The starting design was a 91-residue helical minibinder against S-adenosylmethionine decarboxylase proenzyme.

Target sequence: MEKLVEKRKIMFGPHLMLDLYKCDRQKLVDVSLAHHVLDELPNILGMNKIMPPYVVPYGGSKNPDSFDKGGISGIVIIAESHISLHSFVEQEYISIDIFSCKQFDSEVATRYLVEAFGAKKIEKTLLMRGKEFPKHMDGALKAMVRQRTDVHRKHE

Starting sequence: GGGDDDEKEERNFAKAEKKLLKAIKKVAKKNGKKIRRRLRRILRLVRKHRKKFRWWDLLPLIALLETAKNEEQADKKVAIAEKQVARVIAQ

Structure prediction before any mutation:
Amino acid sequence: MEKLVEKRKIMFGPHLMLDLYKCDRQKLVDVSLAHHVLDELPNILGMNKIMPPYVVPYGGSKNPDSFDKGGISGIVIIAESHISLHSFVEQEYISIDIFSCKQFDSEVATRYLVEAFGAKKIEKTLLMRGKEFPKHMDGALKAMVRQRTDVHRKHE
Amino acid sequence: GGGDDDEKEERNFAKAEKKLLKAIKKVAKKNGKKIRRRLRRILRLVRKHRKKFRWWDLLPLIALLETAKNEEQADKKVAIAEKQVARVIAQ
Repeated sequence: MEKLVEKRKIMFGPHLMLDLYKCDRQKLVDVSLAHHVLDELPNILGMNKIMPPYVVPYGGSKNPDSFDKGGISGIVIIAESHISLHSFVEQEYISIDIFSCKQFDSEVATRYLVEAFGAKKIEKTLLMRGKEFPKHMDGALKAMVRQRTDVHRKHE
Repeated sequence: GGGDDDEKEERNFAKAEKKLLKAIKKVAKKNGKKIRRRLRRILRLVRKHRKKFRWWDLLPLIALLETAKNEEQADKKVAIAEKQVARVIAQ
């Protein structure tokens, strides 16, 4: 009984990571399209924006040997969460992150984004973050301290 | 130039509209008459207010309808689609 109840606890946050391949190059540089997607996708998923989207084109690395020849980058902040995207036009690729404390329909999000950028191949990863997220403030502080300690040790 | 952008918009819209029609037909076949009436109203509104819709405005409708697996999901997702259509028209 207790184990079944614990498995039904609301997980803190789904994190959807999409890698879209073989995209339409013109869509990958369309700032208006990216802004529209970041503005509308929260509405479709039932999320609340706390700022308008911010989208910038960029020309890529100045290092001529770098694979990064430019694209667009964008983000929209949703209360304790975000949606971000970054395109690499020469690779016909865009990476998209959707993290939220709130459950959301990852199938709708994936279908919408694939069509928006004309992707012909995708890589989809859906993870649950914050499995040990405490329901009260004391637990949240302990989790945050533990996370910082673990990152520090790995660098040694 | 400018003519090329308009032609691309029309091609993208025609492609999206064809996908929307297919999604509507699929959901309509699997659901009752109340959902079918709401789907017909969505399509009618998009066509009536065609000039307010960009090609990308159809994509949320398509995604919502294509992912509706049962009548409960169809009811919820059609409601979201109705709100999206109303938002576009109101702009």

Binder helix 3 made most of the contacts, lying across target helices bearing L33, I44, V108 and Y112. Salt bridges joined binder K19, E66, K77 and R87 to target E115, R111, D105 and E40, respectively. All structures and outcomes here are computed predictions, plausible but untested by experiment.

## Candidate 1

The first change, K to G at position 77, replaced the helix 4 lysine paired with target D105. The candidate was far inferior by the score. It could not be placed reliably on the target, perhaps because glycine both removes the salt bridge and destabilizes helices.

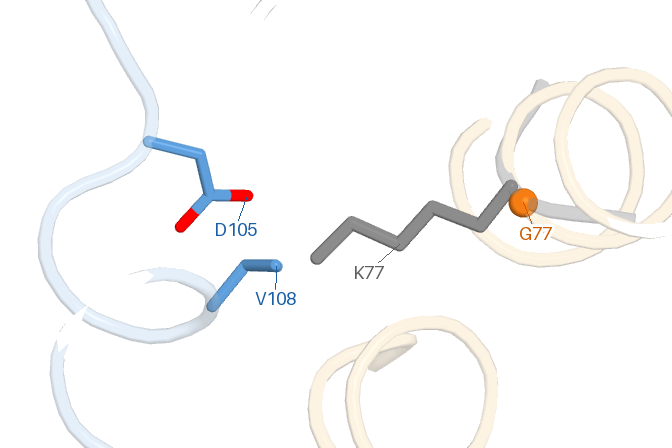
K to G at position 77, overlaid on the parent pose near target D105 and V108 (old side chain gray, new orange, target residues blue). In every panel, a dashed line is a polar contact in that particular model; the text follows the consensus of the predictions, so the two can differ.

## Candidate 2

A to F at position 63 accompanied T to V at position 67. The alanine had touched target R111 and Y112, and the threonine target E107 and V108. By the score, the pair was markedly inferior. Both positions kept their partners, and binder F63 and W55 gained target E115 and A116, respectively, while binder K19 lost its packing against E115. Crowding by phenylalanine is possible, but neither change was isolated.

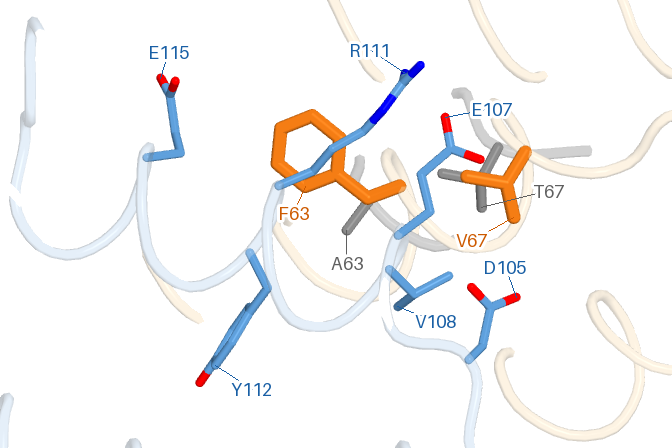
A to F at position 63 and T to V at position 67, with target E107, V108, R111, Y112 and E115.

## Candidate 3

E to Y at position 66 replaced the glutamate that lay against target R111 in a salt bridge. The result was greatly inferior, and its placement uncertain. A neutral ring probably could not substitute for the charge pairing.

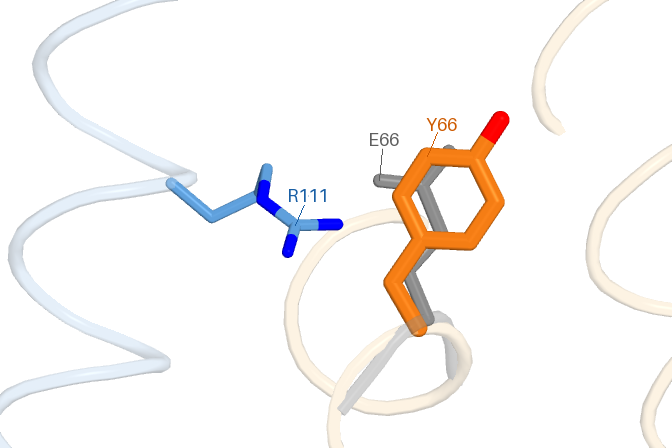
E to Y at position 66, overlaid on the parent pose beside target R111.

## Candidate 4

K to Q at position 77 altered the partner of target D105. This proved far inferior by the score, with no dependable binding geometry. Since glutamine suits helices, loss of the positive charge is the likelier explanation for both results here.

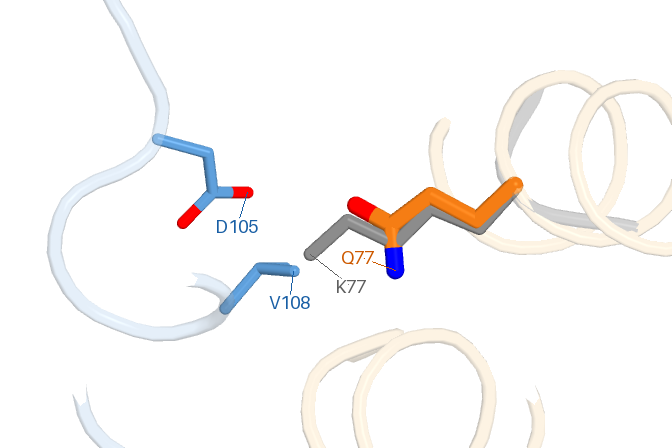
K to Q at position 77, overlaid on the parent pose near target D105 and V108.

## Candidate 5

W to R at position 56 exchanged a tryptophan resting against target S32, L33 and H36. The candidate was superior by the score and became the parent sequence. Arginine gave up L33, kept H36 and hydrogen-bonded to S32, suggesting that this partly polar patch suits a long side chain with a polar tip.

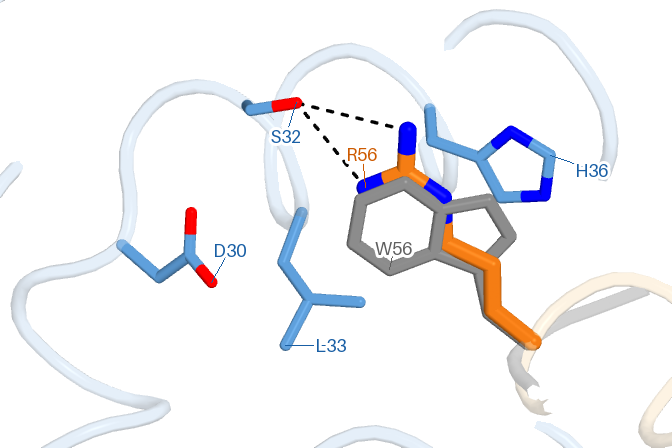
W to R at position 56, with target D30, S32, L33 and H36.

## Candidate 6

E to D at position 71 shortened a helix 4 residue lacking any consistent target contact. The score was essentially unchanged, and the parent sequence stayed. Aspartate kept the charge and likewise found no partner, which probably explains the tie.

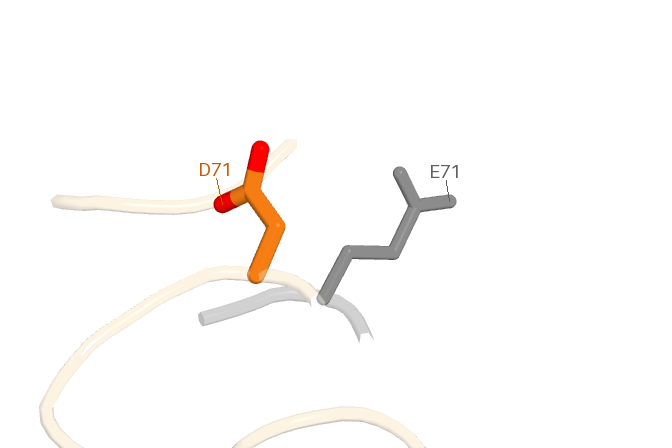
E to D at position 71, with no target residue close enough to show.

## Candidate 7

L to Y at position 64 replaced a leucine nestled against target I44 and V108. The score marked it as far inferior. No trustworthy complex emerged, plausibly because tyrosine was too bulky or polar for this aliphatic patch.

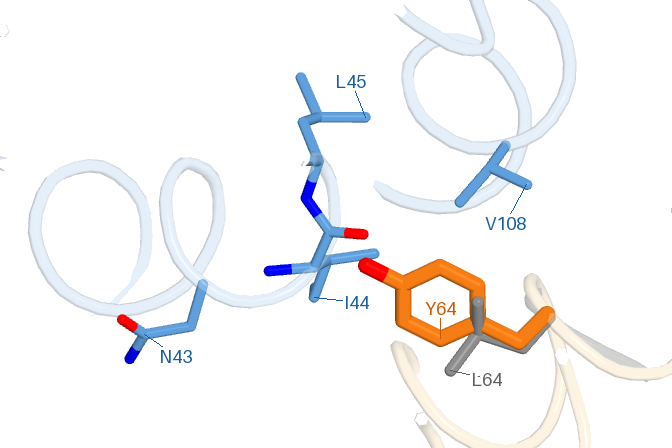
L to Y at position 64, overlaid on the parent pose near target I44 and V108.

## Candidate 8

I to L at position 80 came with Q to D at position 84. The isoleucine had grazed target I44, and the glutamine had hydrogen-bonded to target E40. Together they were much inferior, leaving the binder's position unresolved. Aspartate may have repelled E40, although this pair alone could not separate the changes.

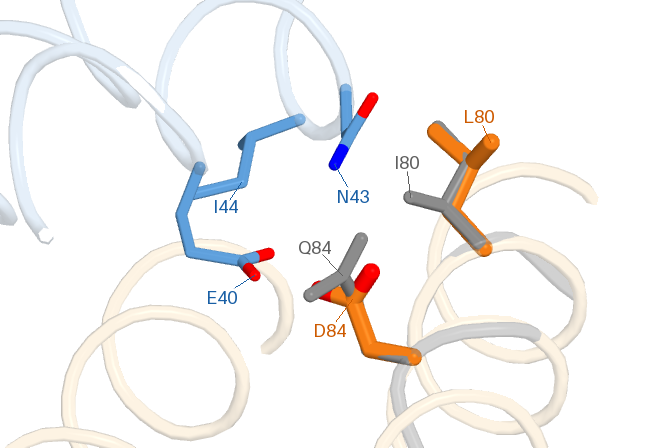
I to L at position 80 and Q to D at position 84, overlaid on the parent pose near target E40, N43 and I44.

## Candidate 9

In helix 1, K to E at position 8 joined F to Y at position 13. The lysine had brushed target Q26, while the phenylalanine had no regular target partner. Superior by the score, this became the parent sequence, retaining binder R56. Contacts at both positions stayed as before and did not explain the gain.

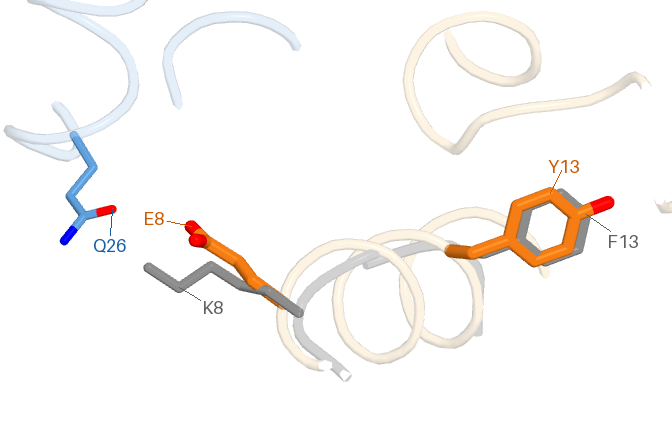
K to E at position 8 and F to Y at position 13, with target Q26.

## Candidate 10

Q to D at position 84, the hydrogen-bond partner of target E40, was next made alone. It was far inferior and gave no reliable arrangement. This change therefore sufficed for a large loss, probably by replacing a hydrogen-bond donor with a negative charge facing another.

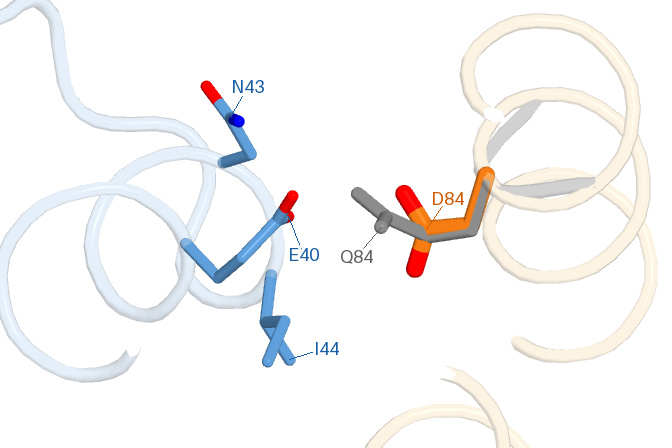
Q to D at position 84, overlaid on the parent pose near target E40, N43 and I44.

## Candidate 11

E to Q at position 8 neutralized a residue in marginal contact with target Q26. The candidate scored about level with the parent sequence and was not kept. The marginal contact persisted; elsewhere, binder P60 gained target E40, and binder Q84 gained target I44 as binder L64 lost it. A negative charge at position 8 appeared unnecessary.

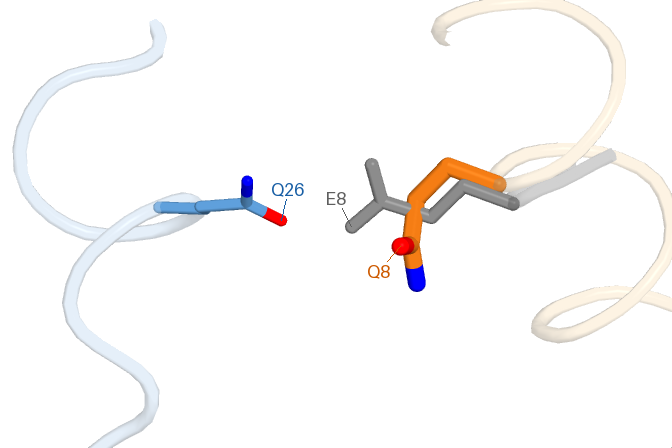
E to Q at position 8, with target Q26.

## Candidate 12

K to E at position 19 was combined with P to A at position 60. The lysine had paired with target E115, and the proline had sat against target I44 and Y112. A greatly inferior score resulted, without a credible docking. Repulsion from E115, lost proline packing or both could have been responsible.

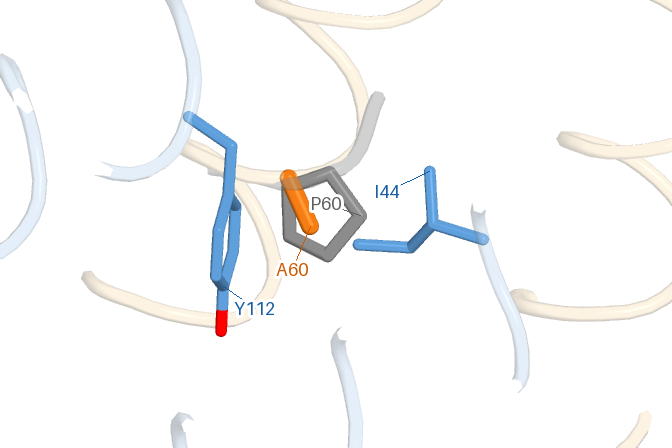
P to A at position 60, overlaid on the parent pose near target I44 and Y112.

## Candidate 13

W to L at position 55 accompanied Q to N at position 84. The tryptophan had spanned target K27, L33 and A116, while the glutamine had hydrogen-bonded to target E40. The combination was far inferior by the score. Asparagine kept that bond, but leucine made no lasting contact, and binder K19 lost its packing against target E115. Losing the broad ring seems the likelier cause, though it was not tested alone.

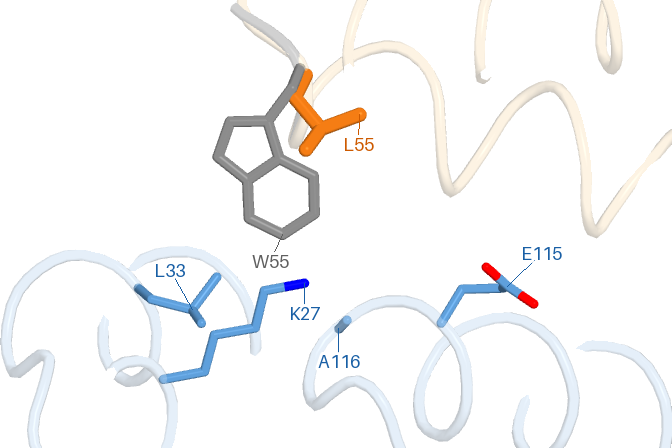
W to L at position 55, with target K27, L33, E115 and A116.

## Candidate 14

L to V at position 59 shortened a side chain touching target Y112, E115 and A116. By the score it was superior, and valine entered the parent sequence. All three contacts remained, and binder P60 gained target E40. The smaller residue may have let helix 3 settle closer.

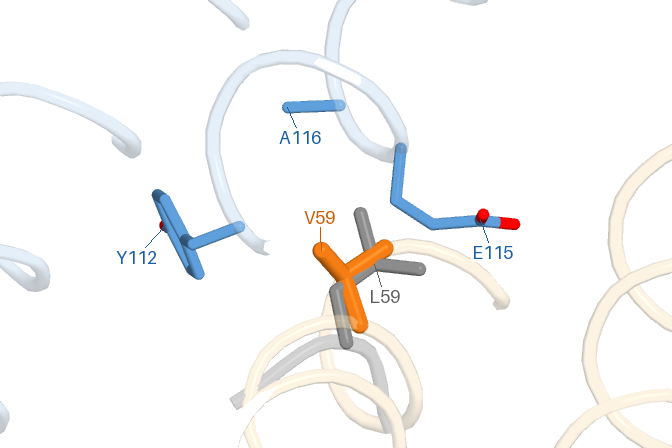
L to V at position 59, with target Y112, E115 and A116.

## Candidate 15

V to F at position 59 came with T to H at position 67. The valine had met target Y112, E115 and A116, and the threonine target E107 and V108. This candidate was far inferior, and its orientation could not be established. Either ring may have overcrowded the interface.

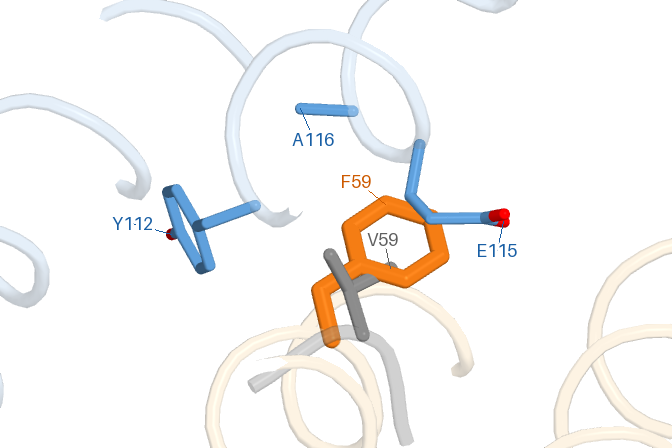
V to F at position 59, overlaid on the parent pose near target Y112, E115 and A116.

## Final design

Candidate 14 was the best overall, far superior to the start by the score, with a confidently predicted interface. It carried K to E at position 8, F to Y at position 13, W to R at position 56 and L to V at position 59.

Final sequence: GGGDDDEEEERNYAKAEKKLLKAIKKVAKKNGKKIRRRLRRILRLVRKHRKKFRWRDLVPLIALLETAKNEEQADKKVAIAEKQVARVIAQ

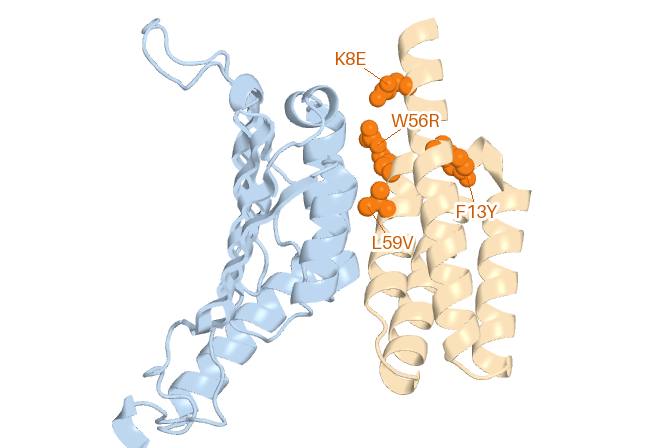
The final complex, with the target pale blue, the binder pale orange and side chains differing from the start as orange spheres.

## What the predictions favored

The predictions favored a close-fitting binder helix 3, with compact or aliphatic V59, P60, A63 and L64, alongside T67, covering target I44, V108, Y112 and A116. Near target L33, they appeared to prefer a broad aromatic at binder position 55 and a long hydrogen-bond donor at 56, reaching target S32.

Around this core, they favored complementary polar groups: binder K77 facing target D105, binder E66 facing target R111, an amide at binder position 84 facing target E40 and, less certainly, binder K19 facing target E115. They argued against neutralizing binder positions 66 or 77, placing aspartate at 84 or tyrosine at 64 and, from paired changes only, adding rings at 59, 63 or 67.